User: How can a binder hold a mostly helical surface where aromatic and aliphatic side chains lie among charged ones? It has to cover the greasy patches without stranding charges away from water. The target is a DUF1476 domain-containing protein from Alphaproteobacteria, and the design is a 94-residue minibinder.

Target: MRSGFVEREEAIEKKFQHDNEIQFKVIARRNRLFGYWAGEQLELQGTELESYAAKIVNHTIRNPTELSLVEKVFDDFQENDVPFTKHQIGKQLLYFQNDAQKEIKAGIAI

Starting binder: SAEEVRELIKEKKRLLDEGKLEEAFKVGNKIFFKLRRMVREGEDIEEIKELLEELVEIILDYFEENPVADSFEKGNYKVAENLFQVQQMLESLN

Modelled complex:
């Protein structure tokens, strides 16, 4: 009985950890795809594009909200005369959220 | 139980400082499930929030010196996963 309780507790924690890993993978892939998309609108290529995408991901470390992420990209677009509104940028983030969910649910690796 | 969590937070910090990211990730998971149990058992929510904020602080300090590179390092990715968990729990308590 005590052994069965411990095994059940470990199974519950393992499932929770697995579900959390899935959620995080979706968000991480969303942010990466979004960063690449934004960098492409800024006409960046190669290592400059990779560096921009990394900056976007690093921004989310201290600023984890979607609003903060949209505002960061909006500010970058404004500085470079890319004429997207915050609303349009937010729609792109939602698109990549949905795309990342489909890829992760289909078993496609990041 | 709060004392146990504080000792684990110190251990995670030492592991992060030493670059032992897989071990730090495992300790982070242990901290998370202990805090989750403390919430479930009705322990002091304000103390649990303080512990969560301490944990966030050591993780953010790690990223000050170890920003995500142009390509994701797998170890850094797991540290970010722990941050995600902790931030979600903290939000749920507000």

Model: The structures and outcomes here are all predictions, with no measured affinities behind them. Initially, binder helix 2 sits against target Phe16, helix 3 against target Ile61 and Arg62, the following loop against target Val57 and Asn58, and helix 4 around target Phe24.

User: What does the binder mutation Phe84Leu do?

Model: It is predicted to be very harmful. Phe84, on helix 4, rests against target Asn20, Gln23, Phe24 and Ile27, and the mutant has no reliable bound arrangement. Leucine is also hydrophobic, but probably cannot fill the space of the broad ring.

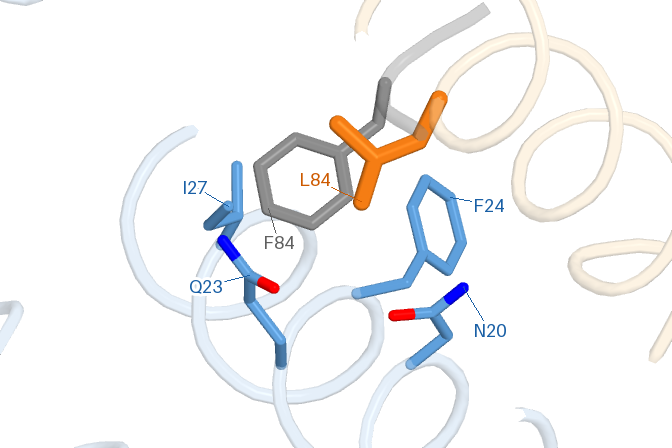
Phe84Leu beside target Asn20, Gln23, Phe24 and Ile27, with the old side chain gray, the new one orange and target residues blue. Throughout, dashed lines are the polar contacts of just the one model drawn; the text counts only contacts that most of the models share.

User: What about Phe33Tyr with Leu60Phe?

Model: The pair is predicted to be neutral. On helix 2, Tyr33 keeps target Glu13 but loses Phe16. On helix 3, Phe60 still meets target Ile61 and Arg62, without the backbone hydrogen bond to the latter. Binder Arg36 and Glu73 gain salt bridges to target Glu13 and Arg32, while binder Phe32 and Gln85 lose packing. These changes may cancel, and the start remains the running best.

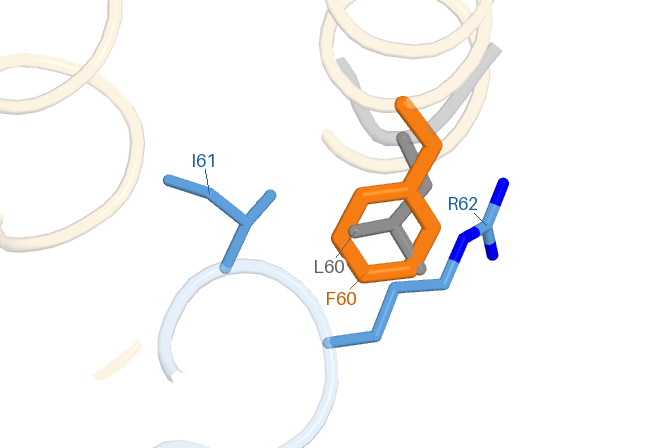
Leu60Phe with target Ile61 and Arg62.

User: And Gln87Asn?

Model: It is predicted to be harmless, though it brings no gain. Gln87 on helix 4 leans on target Pro64, which the shorter asparagine hardly reaches, so that contact seems to matter little.

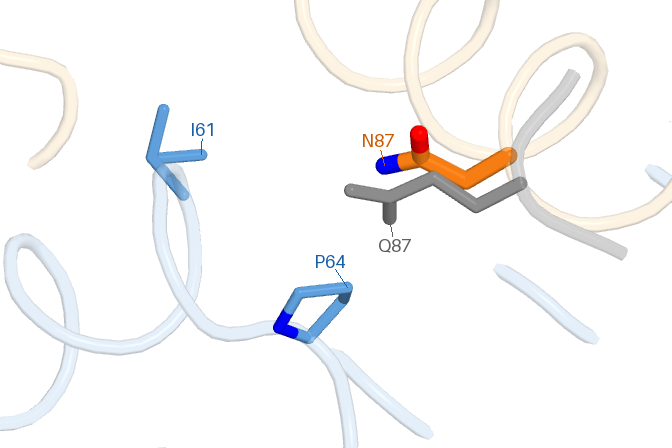
Gln87Asn near target Ile61 and Pro64.

User: How does Tyr77Val fare?

Model: It comes out level in the prediction and is not kept. This helix 4 tyrosine touches target Phe24 and Ala28. Valine retains only the Phe24 contact, which apparently suffices.

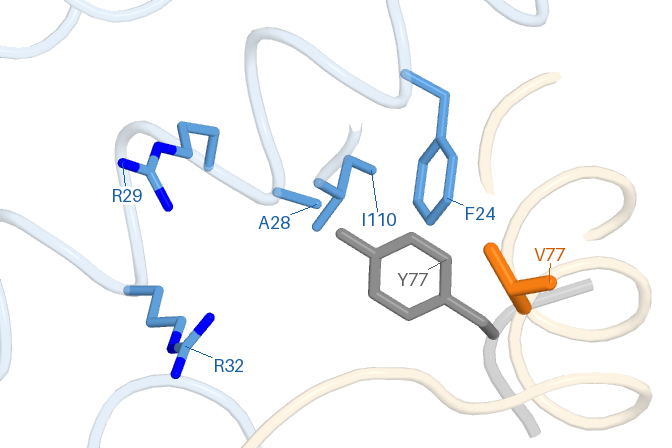
Tyr77Val with nearby target residues, including Phe24, Ala28 and Arg32.

User: And valine in the loop, Phe72Val?

Model: That mutant comes out behind in the prediction. Phe72 lies against target Val57, whereas valine merely grazes target Ala28. The loop probably needs a longer side chain to reach the hydrophobic surface.

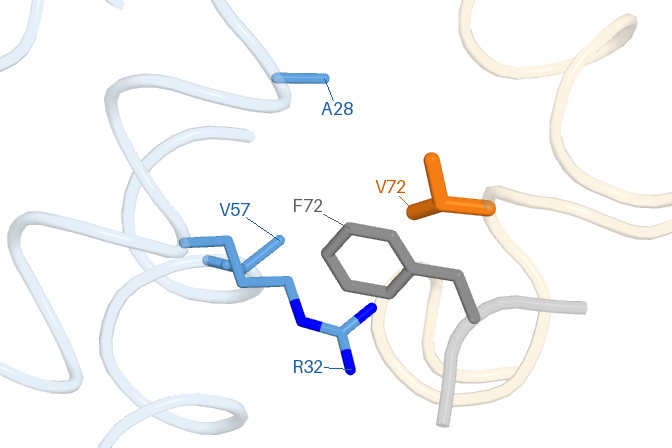
Phe72Val among target Ala28, Arg32 and Val57.

User: What happens with Phe63Arg?

Model: The calculation strongly disfavors it. Phe63 on helix 3 covers target Ile61, and with arginine the binder cannot be placed with confidence. A charged group is likely a poor partner for that hydrocarbon side chain.

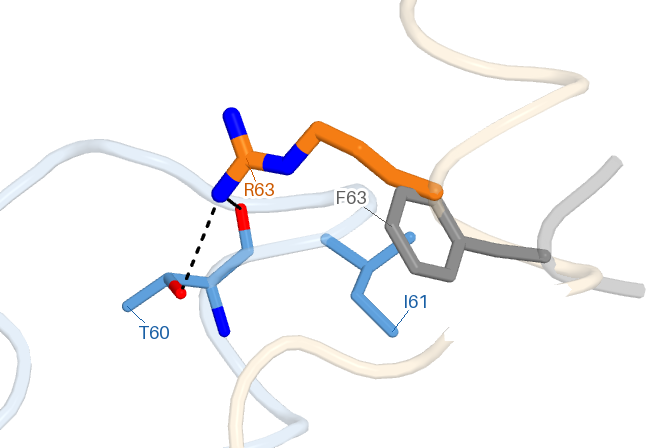
Phe63Arg beside target Thr60 and Ile61.

User: What of Phe33Trp together with Arg36Phe?

Model: This mutant is predicted to be highly deleterious. Both original helix 2 residues contact target Phe16, with Phe33 also touching target Glu13, and no dependable complex emerges after the change. The new rings may crowd the site, but neither mutation can be blamed individually.

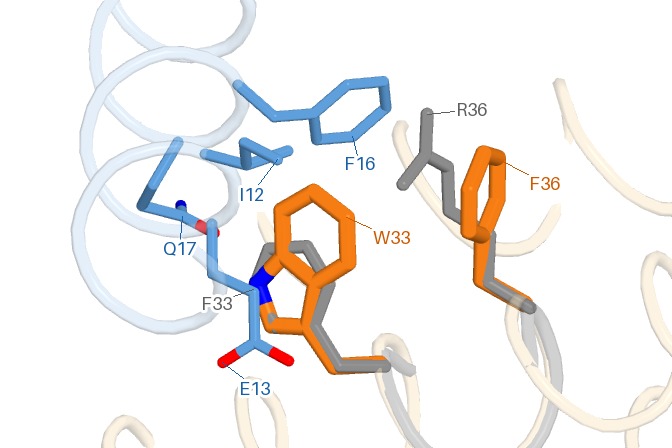
Phe33Trp and Arg36Phe laid onto the earlier design's pose, with target Ile12, Glu13, Phe16 and Gln17.

User: What does Pro67Asn do?

Model: It falls far behind in the prediction. This loop proline only brushes target Asn58, yet the mutant lacks a convincing docked position. Contacts do not explain that; perhaps proline's restricted backbone holds the loop in shape.

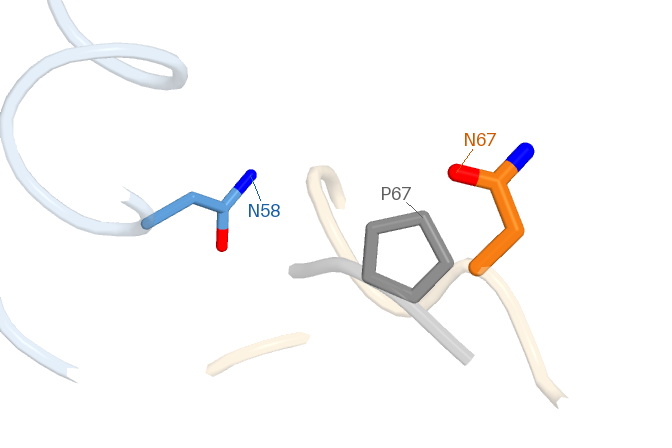
Pro67Asn near target Asn58.

User: And Phe33Ile with Phe63Pro?

Model: Together they are predicted to be very harmful. The original rings meet target Glu13 and Phe16, and target Ile61, respectively, while the mutant's placement is uncertain. Proline could disrupt helix 3 as well as removing a ring, though its effect cannot be separated from isoleucine's.

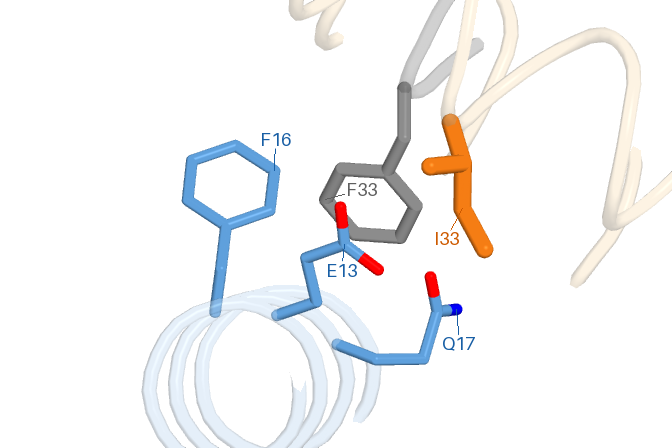
Phe33Ile overlaid on the earlier design's pose, with target Glu13, Phe16 and Gln17.

User: How about Asp70Met with Glu81Phe?

Model: The pair is predicted to be beneficial and becomes the running best. In the loop, Asp70 scarcely reaches target Glu50 and Ala54, whereas Met70 settles against target Arg32 and Tyr36. On helix 4, Phe81 keeps glutamate's contacts with target Glu21 and Phe24 and adds Gln17 and Asn20. Binder Asn29 and Gln85 also gain hydrogen bonds to target Gln17 and Asn20, respectively. Replacing acids near target glutamates with nonpolar groups may ease repulsion and improve packing, but the credit belongs to the pair.

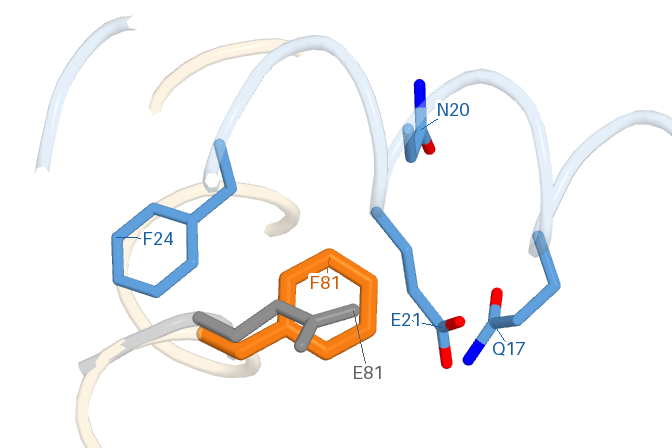
Glu81Phe with target Gln17, Asn20, Glu21 and Phe24.

User: On that background, what does Pro67Asp do?

Model: It is heavily disfavored by the calculation. Proline's light touch on target Asn58 disappears, binder Leu60 loses target Ile61, and binder Met70 loses target Tyr36. Losses on both sides of the mutation fit the idea that proline organizes the loop.

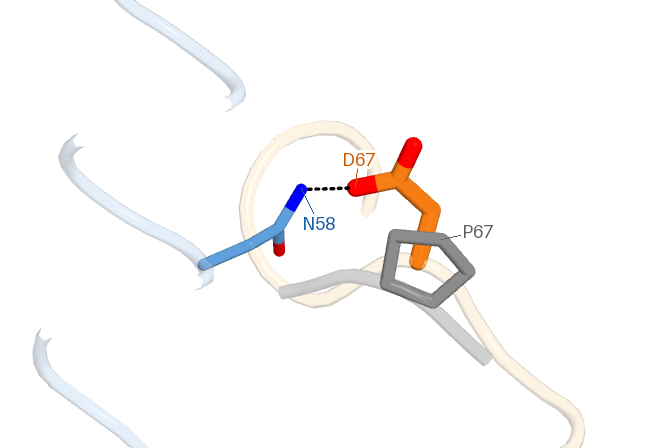
Pro67Asp beside target Asn58.

User: And Gln87Pro?

Model: It comes out far behind in the prediction. In the running best, Gln87 only skims target Ile61 and Pro64, but with proline no trustworthy complex forms in the model. Since asparagine is tolerated in the starting design, distortion of helix 4 is a likelier cause than lost contact.

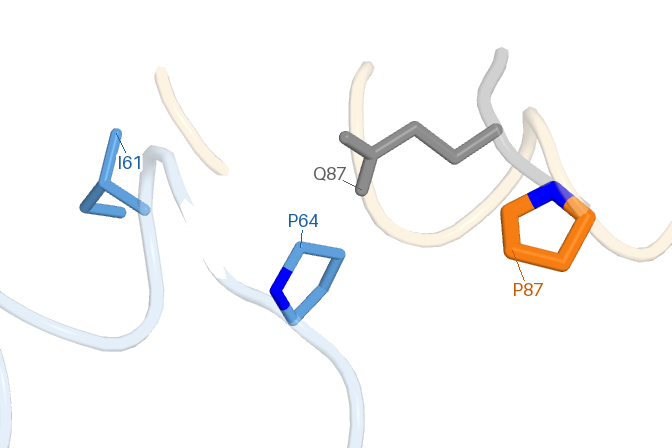
Gln87Pro laid onto the earlier design's pose, near target Ile61 and Pro64.

User: What about Arg40Met?

Model: The mutation is predicted to be neutral and is not carried forward. Helix 2 loses the salt bridge from Arg40 to target Glu9, and methionine finds no lasting partner. Binder Arg37 takes up that bridge, which may compensate. Binder Phe72 also loses a contact with target Phe24.

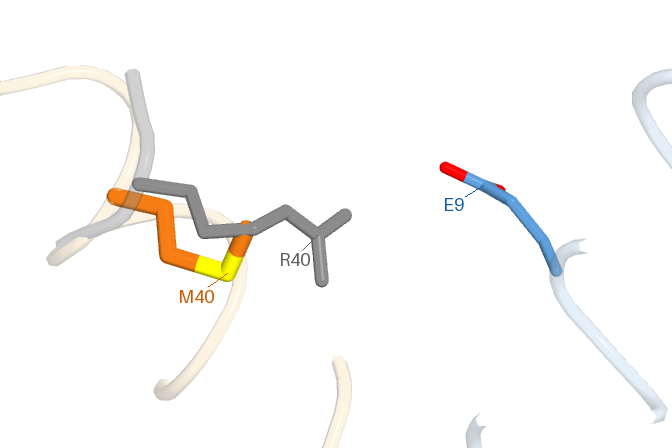
Arg40Met with target Glu9.

User: How does Val68Ile compare?

Model: It ties in the prediction, so valine stays. Either loop residue contacts target Val57 and Ile61 and hydrogen-bonds through its backbone to target Asn58. The extra carbon seems to add little, and binder Phe72 again slips off target Phe24.

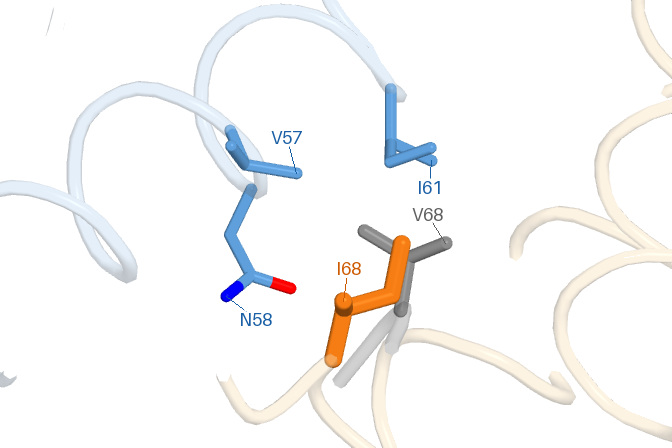
Val68Ile among target Val57, Asn58 and Ile61.

User: And Phe63Leu with Pro67Ser?

Model: This combination is predicted to be strongly deleterious. Leu63 hardly reaches target Ile61, which phenylalanine covers, and Ser67 loses proline's faint contact with target Asn58. Binder Phe72 and Gln85 lose packing against target Phe24 and Asn20. Either mutation could be responsible, as other single changes at both positions are costly.

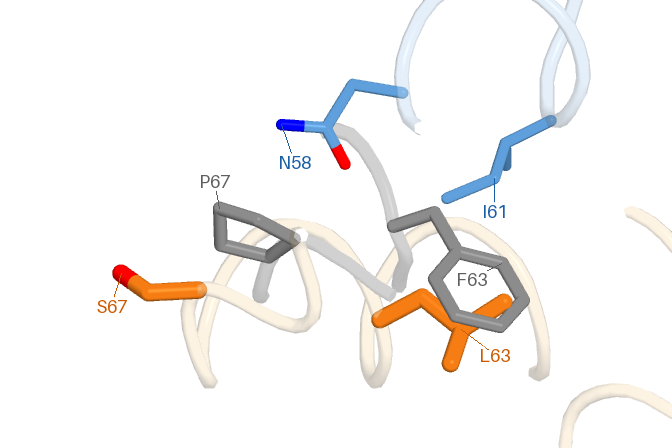
Phe63Leu and Pro67Ser with target Asn58 and Ile61.

User: What does Met70Ala do?

Model: It comes out ahead in the prediction and becomes the running best. Alanine keeps methionine's contacts with target Arg32 and Tyr36 and adds Ala53, although binder Phe72 loses target Phe24 and binder Gln85 loses its hydrogen bond to target Asn20. A methyl group may let the loop sit more snugly, with no long, flexible chain to immobilize.

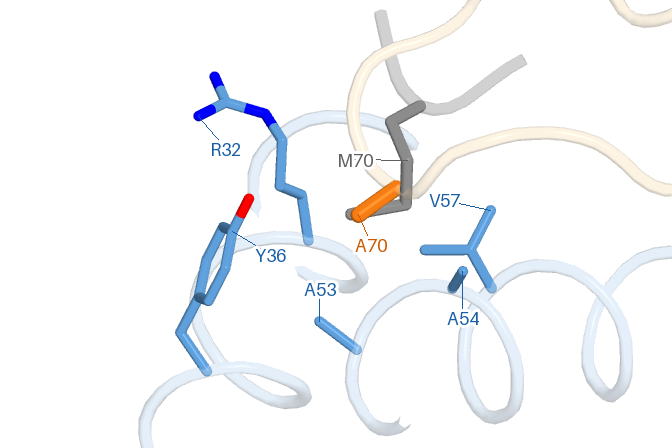
Met70Ala with target Arg32, Tyr36, Ala53, Ala54 and Val57.

User: Which design is best overall?

Model: The one carrying Asp70Ala and Glu81Phe relative to the start. It comes out far ahead of the starting binder in the prediction, with a confidently modelled interface.

Its sequence: SAEEVRELIKEKKRLLDEGKLEEAFKVGNKIFFKLRRMVREGEDIEEIKELLEELVEIILDYFEENPVAASFEKGNYKVAFNLFQVQQMLESLN

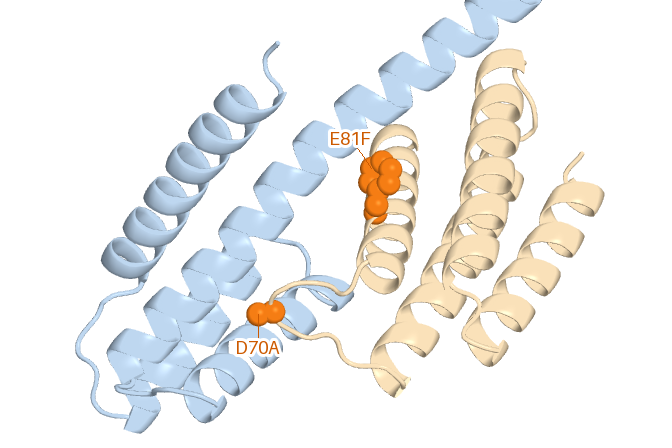
The whole final complex, with the target pale blue, the binder pale orange and side chains that differ from the start as orange spheres.

User: So what does this target want from a binder?

Model: The predictions favor aromatic rings on its hydrophobic patches: binder Phe84 against target Phe24 and Ile27, binder Phe63 against target Ile61, and binder Phe72 against target Val57. They also favor proline at binder position 67 and nonpolar residues replacing the acids at 70 and 81, a benefit seen only jointly. Phe81 spreads across target Gln17, Asn20, Glu21 and Phe24, while position 70 does better with alanine than methionine.

Binder Phe32, Phe33 and Arg36 surround target Phe16, and salt bridges reach target Glu9, Glu13 and Arg62, though the individual worth of these contacts is less clear. Binder positions 40, 68, 77 and 87 each tolerate some change. The calculations argue against shrinking the rings at 72 and 84, putting arginine at 63, replacing Pro67, placing bulkier rings at 33 and 36 together, or introducing proline into the interface helices.